A histidine stands in the middle of a helical face on our target, a cobalt transporter from Bacillota, with tyrosines, further histidines and acidic side chains around it. Our binder is a nanobody, numbered sequentially along its chain rather than by an antibody scheme. Every structure and every effect on binding here is a computed estimate, and none has been measured.

The target: MHDDHTHIHEHEHTHDHCSCGEKQAQSSDENLALLNYMLEHNRHHGEDLHELYHSLESAGKAGEAKLVAEAIHYYDHGNEKLAEALKLLGGK

The starting binder: QVQLVESGGGLVQAGGSLRLSCGASGTTSDAWEFGWYRQASGKQRELVASILVNGSIIYADSVKGRFTISRDNAKNTVYLQMNSLKPEDTAVYYCKAKVDIGGRLVTYWGQGTQVTVSS

Here is the predicted structure of the unmutated complex.
């Protein structure tokens, strides 16, 4: 089967396109708010994974801990891309 | 208080090599992660390479095979060996470290070192 990721589309269908910038501004505000929200929550998940890493190390689960450490690493870099996107949207 | 100091930048002709260094002071524990980032004029800062305390490494696609990151935990220092340099590698290169302080990862940045690759 496919890894059809239901991604949040920029289905910016400009329906009620009254030429008012309110619709466009609110759409941009919504994307900015969502991205900020996701970044904050992803950073907290990274902190939780870091605690999990230490717990696994303390339990002698070195192989599992190594995989979690690598996952944290990729999380950080994914979040850096989201932060770049946020900056381009005029955030941060 | 943790401080990062980069060195090794400079001007080099295309095809040449440089080795960047970044020492971390003000901590007694090994850094969880070191990273090298670069920012070309007018562009956003981008990851070049990073290395975890356990040796795991990530490279940006644009530098794979040309750059090598390494760390010396005894000196709390990270290195970036840059070979086959191209003009598009011209940027300010920044060192990043994440240090485990009290069970939380705290991020520190260096001031940056300029690398200029002339054609």
């Amino acid at each position: 089967m496919h890894d059809d990721h239901t991604h949040i589309h920029e289905h910016e269908h400009t329906h009620d396109h009254c030429s008012c910038g309110e619709k466009q501004a609110q759409s941009s505000d919504e994307n900015l708010a969502l991205l900020n929200y996701m970044l904050e929550h992803n950073r907290h998940h990274g902190e939780d994974l870091h605690e999990l890493y230490h717990s696994l190390e303390s339990a002698g689960k070195a192989g599992e801990a190594k995989l979690v450490a690598e996952a944290i690493h990729y999380y950080d870099h994914g979040n850096e891309k989201l932060a770049e996107a946020l900056k381009l949207l005029g955030g941060k | 208080q943790v401080q990062l100091v980069e060195s090794g930048g400079g001007l080099v002709q295309a095809g040449g090599s440089l080795r960047l260094s970044c020492g971390a002071s003000g901590t007694t524990s090994d850094a969880w992660e070191f990273g090298w980032y670069r920012q070309a004029s007018g562009k956003q800062r981008e990851l070049v390479a990073s290395i975890l305390v356990n040796g795991s490494i990530i490279y940006a696609d644009s530098v794979k095979g040309r750059f090598t990151i390494s760390r010396d935990n005894a000196k709390n220092t990270v290195y970036l060996q840059m070979n086959s340099l191209k003009p598009e590698d011209t940027a300010v290169y920044y060192c990043k470290a994440k240090v485990d302080i009290g069970g939380r990862l705290v991020t520190y940045w260096g001031q940056g070192t300029q690398v200029t690759v002339s054609s």

That central histidine is the target's His73. The binder's CDR2 loop lies across it, CDR1 sits by the target's Ala69 and Ile72, and CDR3 reaches the target's His50, Asp76 and Glu80.

What would you expect from valine in place of the binder's Glu33? Expect weaker binding. This CDR1 glutamate sits near the target's Asp76, so removing its charge sounds helpful, yet the variant finds no reliable pose. The contacts do not explain why, and we keep the starting design.

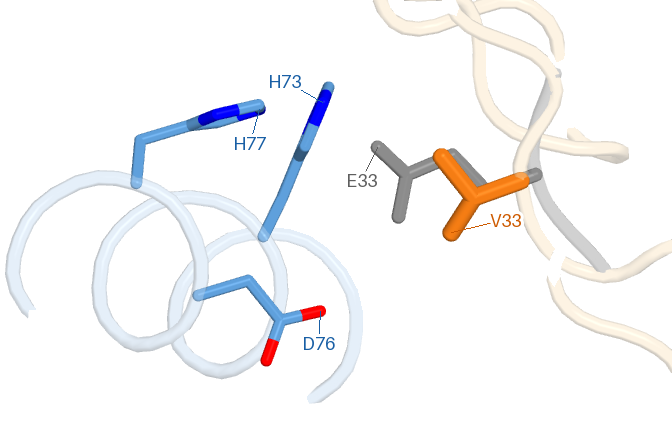
Valine in place of Glu33, laid onto the earlier pose near the target's His73, Asp76 and His77, with the old side chain gray, the new one orange and target residues blue. Throughout, dashed lines are the polar contacts of just the one model drawn; some don't hold up in repeat predictions, and the text doesn't count them.

Do tyrosine in place of Asn54 and serine in place of Gly102 make a better or a worse binder? A better one, by prediction, and both edits carry forward. In CDR2, the asparagine only grazes the target's Lys66 and Ala69, whereas the ring rests against the target's Tyr53, Ala65 and Lys66. Position 102, in CDR3, makes no lasting contact either way. The added packing plausibly helps, though neither edit is tried alone.

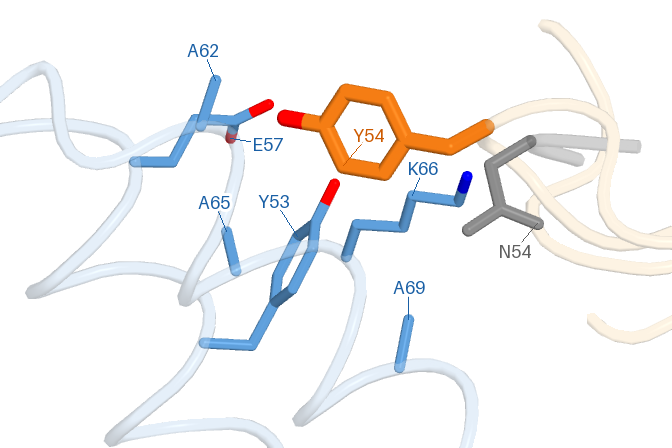
Tyrosine in place of Asn54, near the target's Tyr53, Ala65, Lys66 and Ala69.

Does valine in place of Trp32 compromise recognition of the target? Yes, severely, in the prediction. This CDR1 tryptophan lies against the target's Ala69 and Ile72, and with valine no dependable pose emerges. Presumably so short a side chain cannot cover that nonpolar patch.

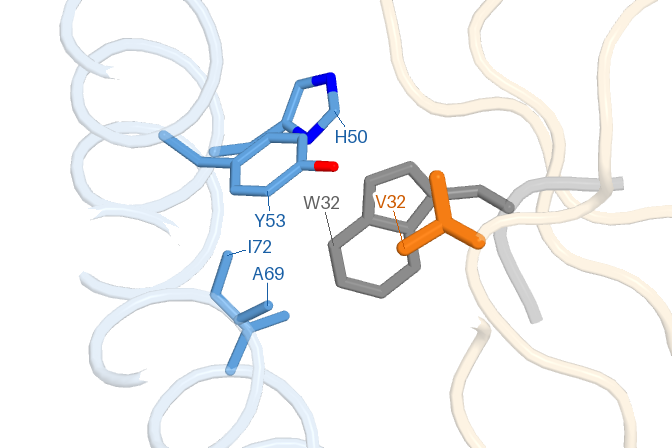
Valine in place of Trp32, with the target's His50, Tyr53, Ala69 and Ile72.

How does binding shift with tyrosine in place of Glu33, leucine in place of Ser50 and serine in place of Gly103? It is predicted to fall sharply, leaving no trustworthy pose. In the best design so far, Glu33 hydrogen-bonds to the target's His73, Ser50 in CDR2 brushes the same ring, and the backbone of Gly103 in CDR3 bonds to the target's His50. Two bulkier residues may crowd His73, but we cannot single out an edit.

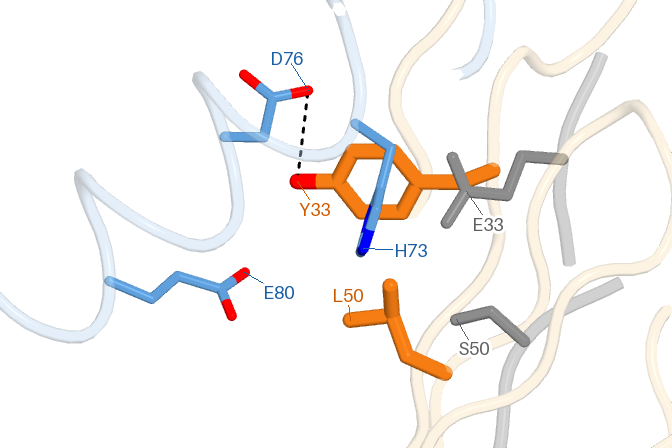
Tyrosine in place of Glu33 and leucine in place of Ser50, near the target's His73, Asp76 and Glu80.

Glutamate in place of Tyr54: keep or toss? Either, since predicted binding is about the same, and we stay with tyrosine. Glutamate packs against the target's Tyr53 and hydrogen-bonds to it, while the binder gains bonds to the target's His73 and His77. However, the packing on the target's Ala65 and Lys66 goes, and the new charge lies near the target's Glu57. Gains and losses seem to cancel.

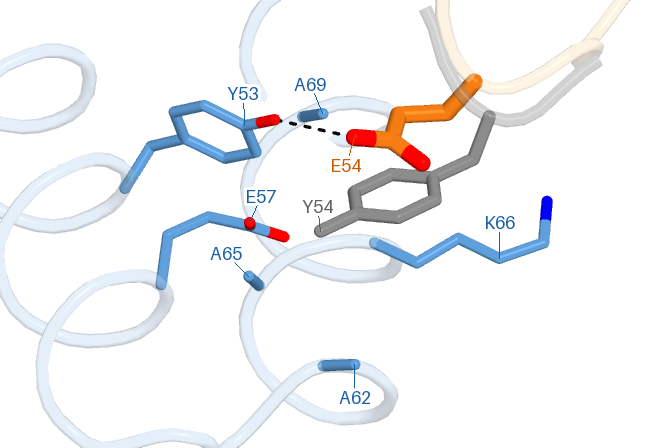
Glutamate in place of Tyr54, beside the target's Tyr53, Glu57, Ala65 and Lys66.

What should we expect from alanine in place of Ser50 and isoleucine in place of Val53? Expect roughly unchanged binding, so neither is adopted. Alanine skims the target's His73 just as serine does. The CDR2 valine packs against the target's Tyr53, while isoleucine makes only glancing contact with that ring and the target's Ala69. Both are modest swaps that apparently disturb little.

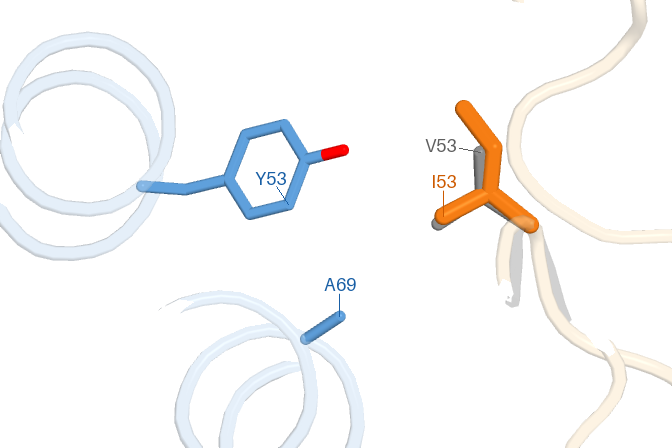
Isoleucine in place of Val53, next to the target's Tyr53 and Ala69.

Is the binder better or worse with tyrosine in place of Trp32 and isoleucine in place of Val53? Worse, the prediction says, with no convincing pose. The isoleucine was tolerated a moment ago, so suspicion falls on position 32. A single aromatic ring may cover the target's Ala69 and Ile72 less well than tryptophan's fused pair.

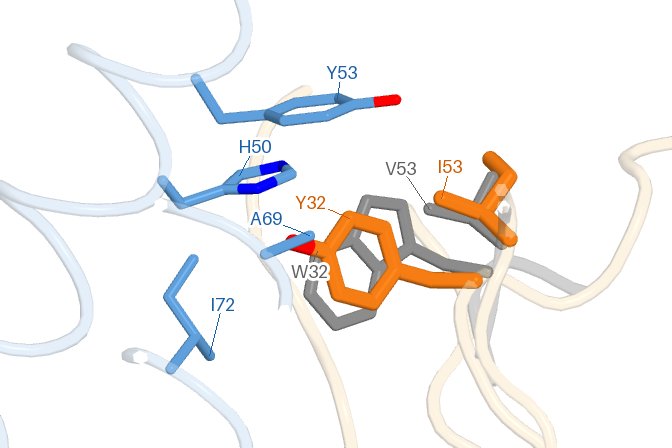
Tyrosine in place of Trp32 and isoleucine in place of Val53, with the target's His50, Tyr53, Ala69 and Ile72.

Does threonine in place of Ile58 harm recognition? Yes, the predicted loss is large, and the binder has no settled placement. This CDR2 isoleucine packs against the target's His73 and Tyr74. Threonine keeps the branched shape but is shorter and carries a hydroxyl, probably a poor match for those rings.

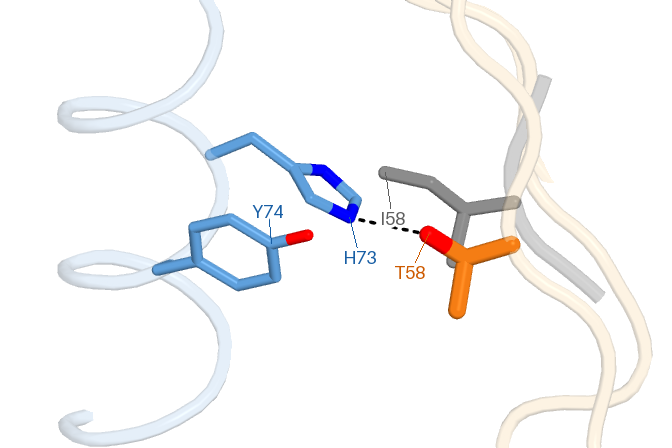
Threonine in place of Ile58, beside the target's His73 and Tyr74.

Which way does binding move with proline in place of Trp32 and isoleucine in place of Val53? Steeply downward, as modelled, with no reliable pose. Proline offers little of tryptophan's surface to the target's Ala69 and Ile72, and it may also bend the loop. Every variant lacking this tryptophan has lost ground, which suggests that its broad ring matters.

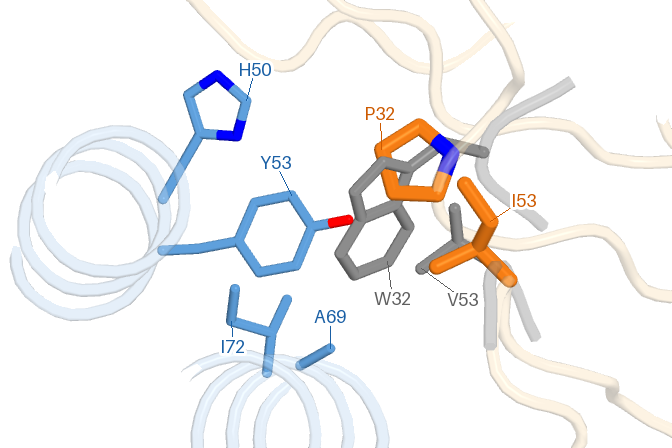
Proline in place of Trp32 and isoleucine in place of Val53, near the target's His50, Tyr53, Ala69 and Ile72.

Glutamine in place of Ile58: keep or toss? Toss, because predicted binding is far weaker and no credible pose remains. Glutamine has the reach that threonine lacks, but it brings a polar amide to the target's His73 and Tyr74. We can infer that nonpolar character counts here, and that length alone is not enough.

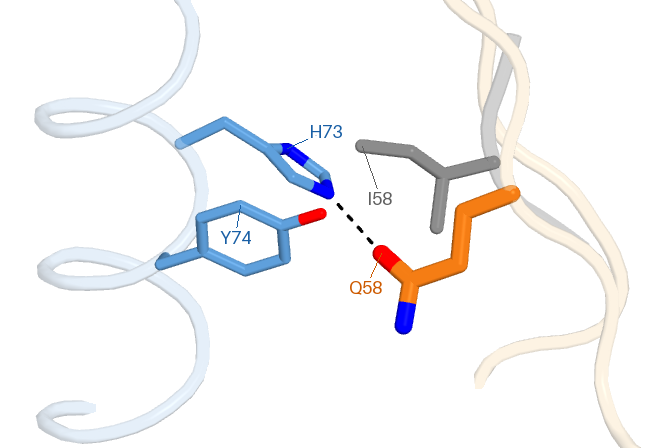
Glutamine in place of Ile58, beside the target's His73 and Tyr74.

What would you expect from valine in place of Glu33, now on the best design so far? Expect much stronger binding, and we carry this edit forward. Valine trades a hydrogen bond to the target's His73 for packing against it, and the binder's Ser50 bonds to that histidine instead. The binder's Tyr54 also gains a hydrogen bond to the target's Tyr53, though some nearby packing is lost.

This same edit lowered predicted binding in the first trial, and the only differences are the binder's Tyr54 and Ser102. Perhaps they steady the pose enough for valine to pay off. An edit's worth can depend on the rest of the sequence.

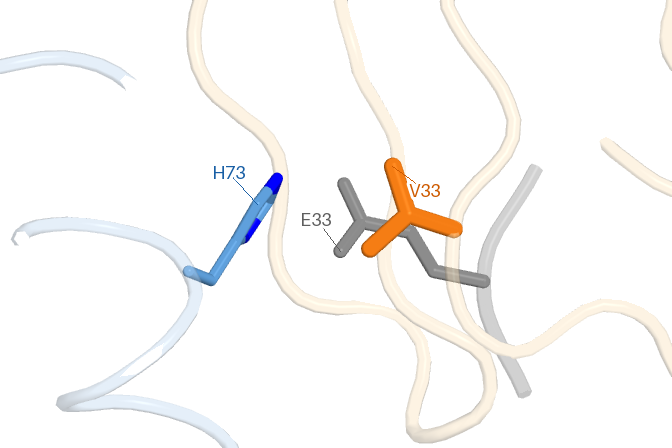
Valine in place of Glu33, with the target's His73.

Do glycine in place of Val33, alanine in place of Leu52 and lysine in place of Ile58 give a better or a worse binder? A far worse one, by prediction. Glycine loses valine's contact with the target's His73. Leu52 in CDR2 spans the target's Ala69, Glu70 and His73, whereas alanine reaches only the histidine. Lysine gives up the packing on the target's His73 and Tyr74 and merely grazes its His77. Together they strip nonpolar surface from the center, and an added salt bridge from the binder's Lys96 to the target's Asp76 evidently cannot compensate.

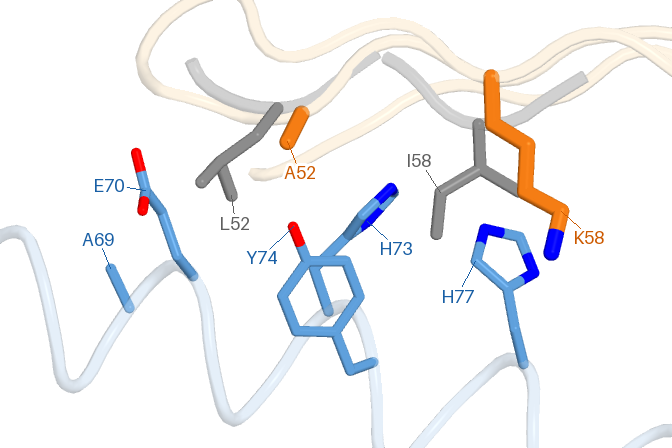
Alanine in place of Leu52 and lysine in place of Ile58, along the target's Ala69, Glu70, His73, Tyr74 and His77.

Does serine in place of Leu105 compromise recognition? Yes, heavily, according to the computation, which yields no secure pose. This CDR3 leucine leans on the target's His50. A histidine ring has a flat face suited to nonpolar packing, and a small, polar serine probably leaves it uncovered.

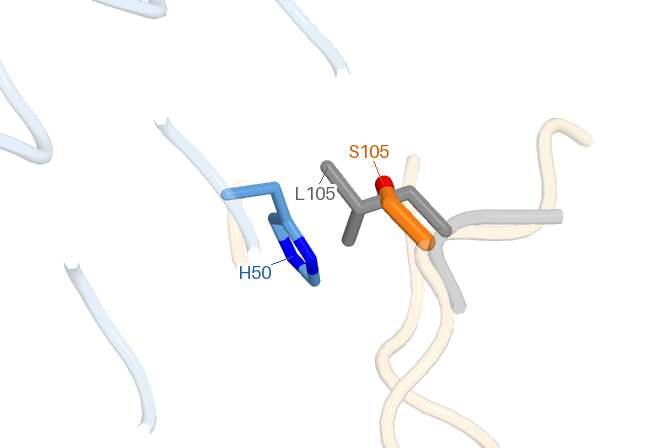
Serine in place of Leu105, next to the target's His50.

How does binding shift with alanine in place of Ser50, histidine in place of Tyr54 and asparagine in place of Ser56? The prediction drops a long way, and no dependable pose is found. Ser50 now bonds to the target's His73, which alanine's side chain cannot do. Tyr54 bonds to the target's Tyr53 and Glu57 and packs on its Tyr53, Lys66 and Ala69, a span histidine may not match. Ser56 only brushes the target's Glu70 and His73. Any of these CDR2 edits could contribute.

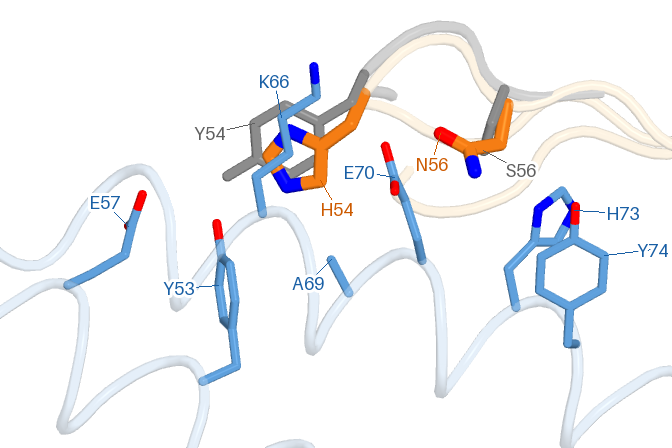
Histidine in place of Tyr54 and asparagine in place of Ser56, laid onto the earlier pose near the target's Tyr53, Glu57, Lys66, Glu70 and His73.

Glutamate in place of Gly103: keep or toss? Either, as predicted binding hardly moves, and glycine stays. The hydrogen bond to the target's His50 comes from the backbone, so it survives the swap. The new side chain also rests on the target's His54, apparently to little effect.

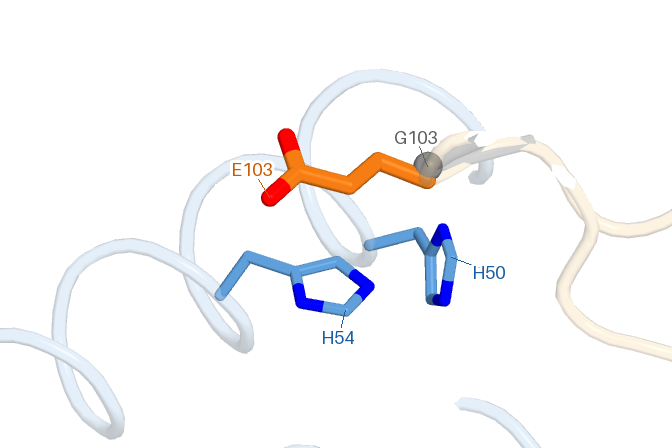
Glutamate in place of Gly103, with the target's His50 and His54.

What would you expect from glutamate in place of Gly103, lysine in place of Arg104 and glutamate in place of Thr107? Expect stronger binding, and all three CDR3 edits carry forward. Glu103 makes the contacts we just saw, lysine grazes the target's His50 as arginine did, and position 107 has no lasting contact. Elsewhere, the binder's Ser56 gains a bond to the target's His73, while its Leu47 leaves the target's His77. Since Glu103 alone changed little, the gain seems to need one or both companions, but the contacts offer no clear reason.

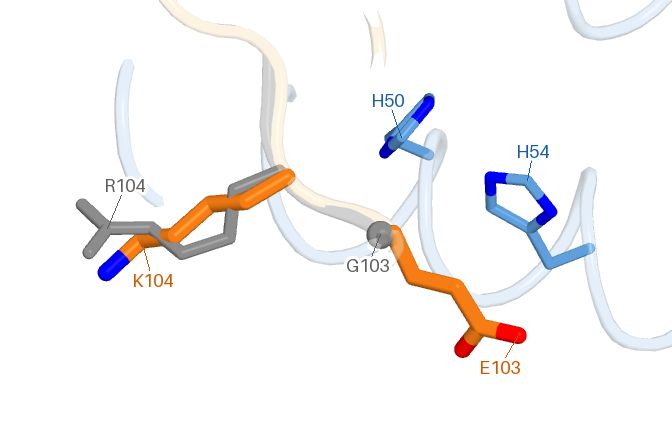
Glutamate in place of Gly103 and lysine in place of Arg104, near the target's His50 and His54.

Is the binder better or worse with phenylalanine in place of Lys98 and leucine in place of Asp100? Much worse, by prediction, and it adopts a different pose. In CDR3, Lys98 forms a salt bridge with the target's Asp76, and Asp100 hydrogen-bonds to the target's His50 and His54. Afterward, phenylalanine lies on the target's Tyr53 and Ala69, and leucine just reaches its His73 and Tyr74. The polar pairings likely help hold the original orientation.

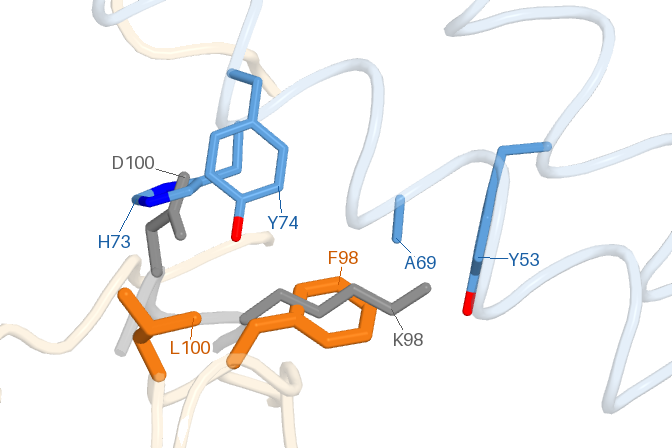
Phenylalanine in place of Lys98 and leucine in place of Asp100, with the old binder laid onto the new pose near the target's Tyr53, Ala69, His73 and Tyr74.

Does leucine in place of Asp100, by itself, harm recognition? Yes, predicted binding is far weaker, with no reliable pose. Leucine resembles aspartate in shape but has no carboxylate to bond with the target's His50 and His54. That loss appears sufficient to unseat the binder, even with its Lys98 intact.

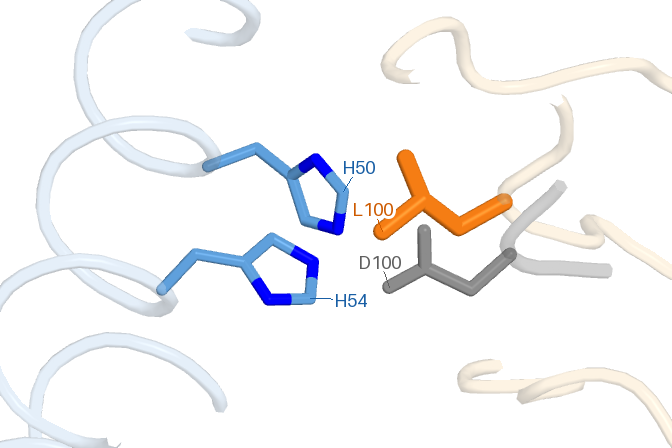
Leucine in place of Asp100, laid onto the earlier pose beside the target's His50 and His54.

The best design overall carries Val33, Tyr54, Ser102, Glu103, Lys104 and Glu107. It is predicted to bind far better than the starting binder, though confidence in its modelled interface is only moderate.

Its sequence: QVQLVESGGGLVQAGGSLRLSCGASGTTSDAWVFGWYRQASGKQRELVASILVYGSIIYADSVKGRFTISRDNAKNTVYLQMNSLKPEDTAVYYCKAKVDISEKLVEYWGQGTQVTVSS

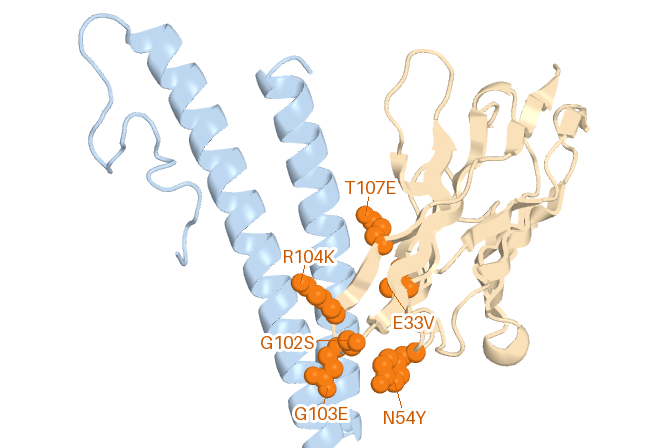
The whole final complex, with the target pale blue, the binder pale orange and the side chains that differ from the start as orange spheres.

So what does this target want from a binder? The predictions favor substantial nonpolar side chains against its helices: Trp32 over the target's Ala69 and Ile72, Leu52 and Ile58 around the target's His73, and Leu105 on the target's His50. Small serines at binder positions 50 and 56 supply hydrogen bonds to His73. Position 54 does well with a side chain that reaches the target's Tyr53, and valine is favored at 33 only with Tyr54 and Ser102 present.

Around that core, the predictions favor polar partners, above all Asp100 for the target's His50 and His54. The binder's Lys98 pairs with the target's Asp76, and its Lys96 and Tyr37 with the target's Glu80, although none of those three is edited alone. Glu103, Lys104 and Glu107 are favored as a set. The changes to avoid, as modelled, are shrinking Trp32, putting polar residues at binder positions 58 or 105, and trading Asp100's hydrogen bonds for a nonpolar side chain.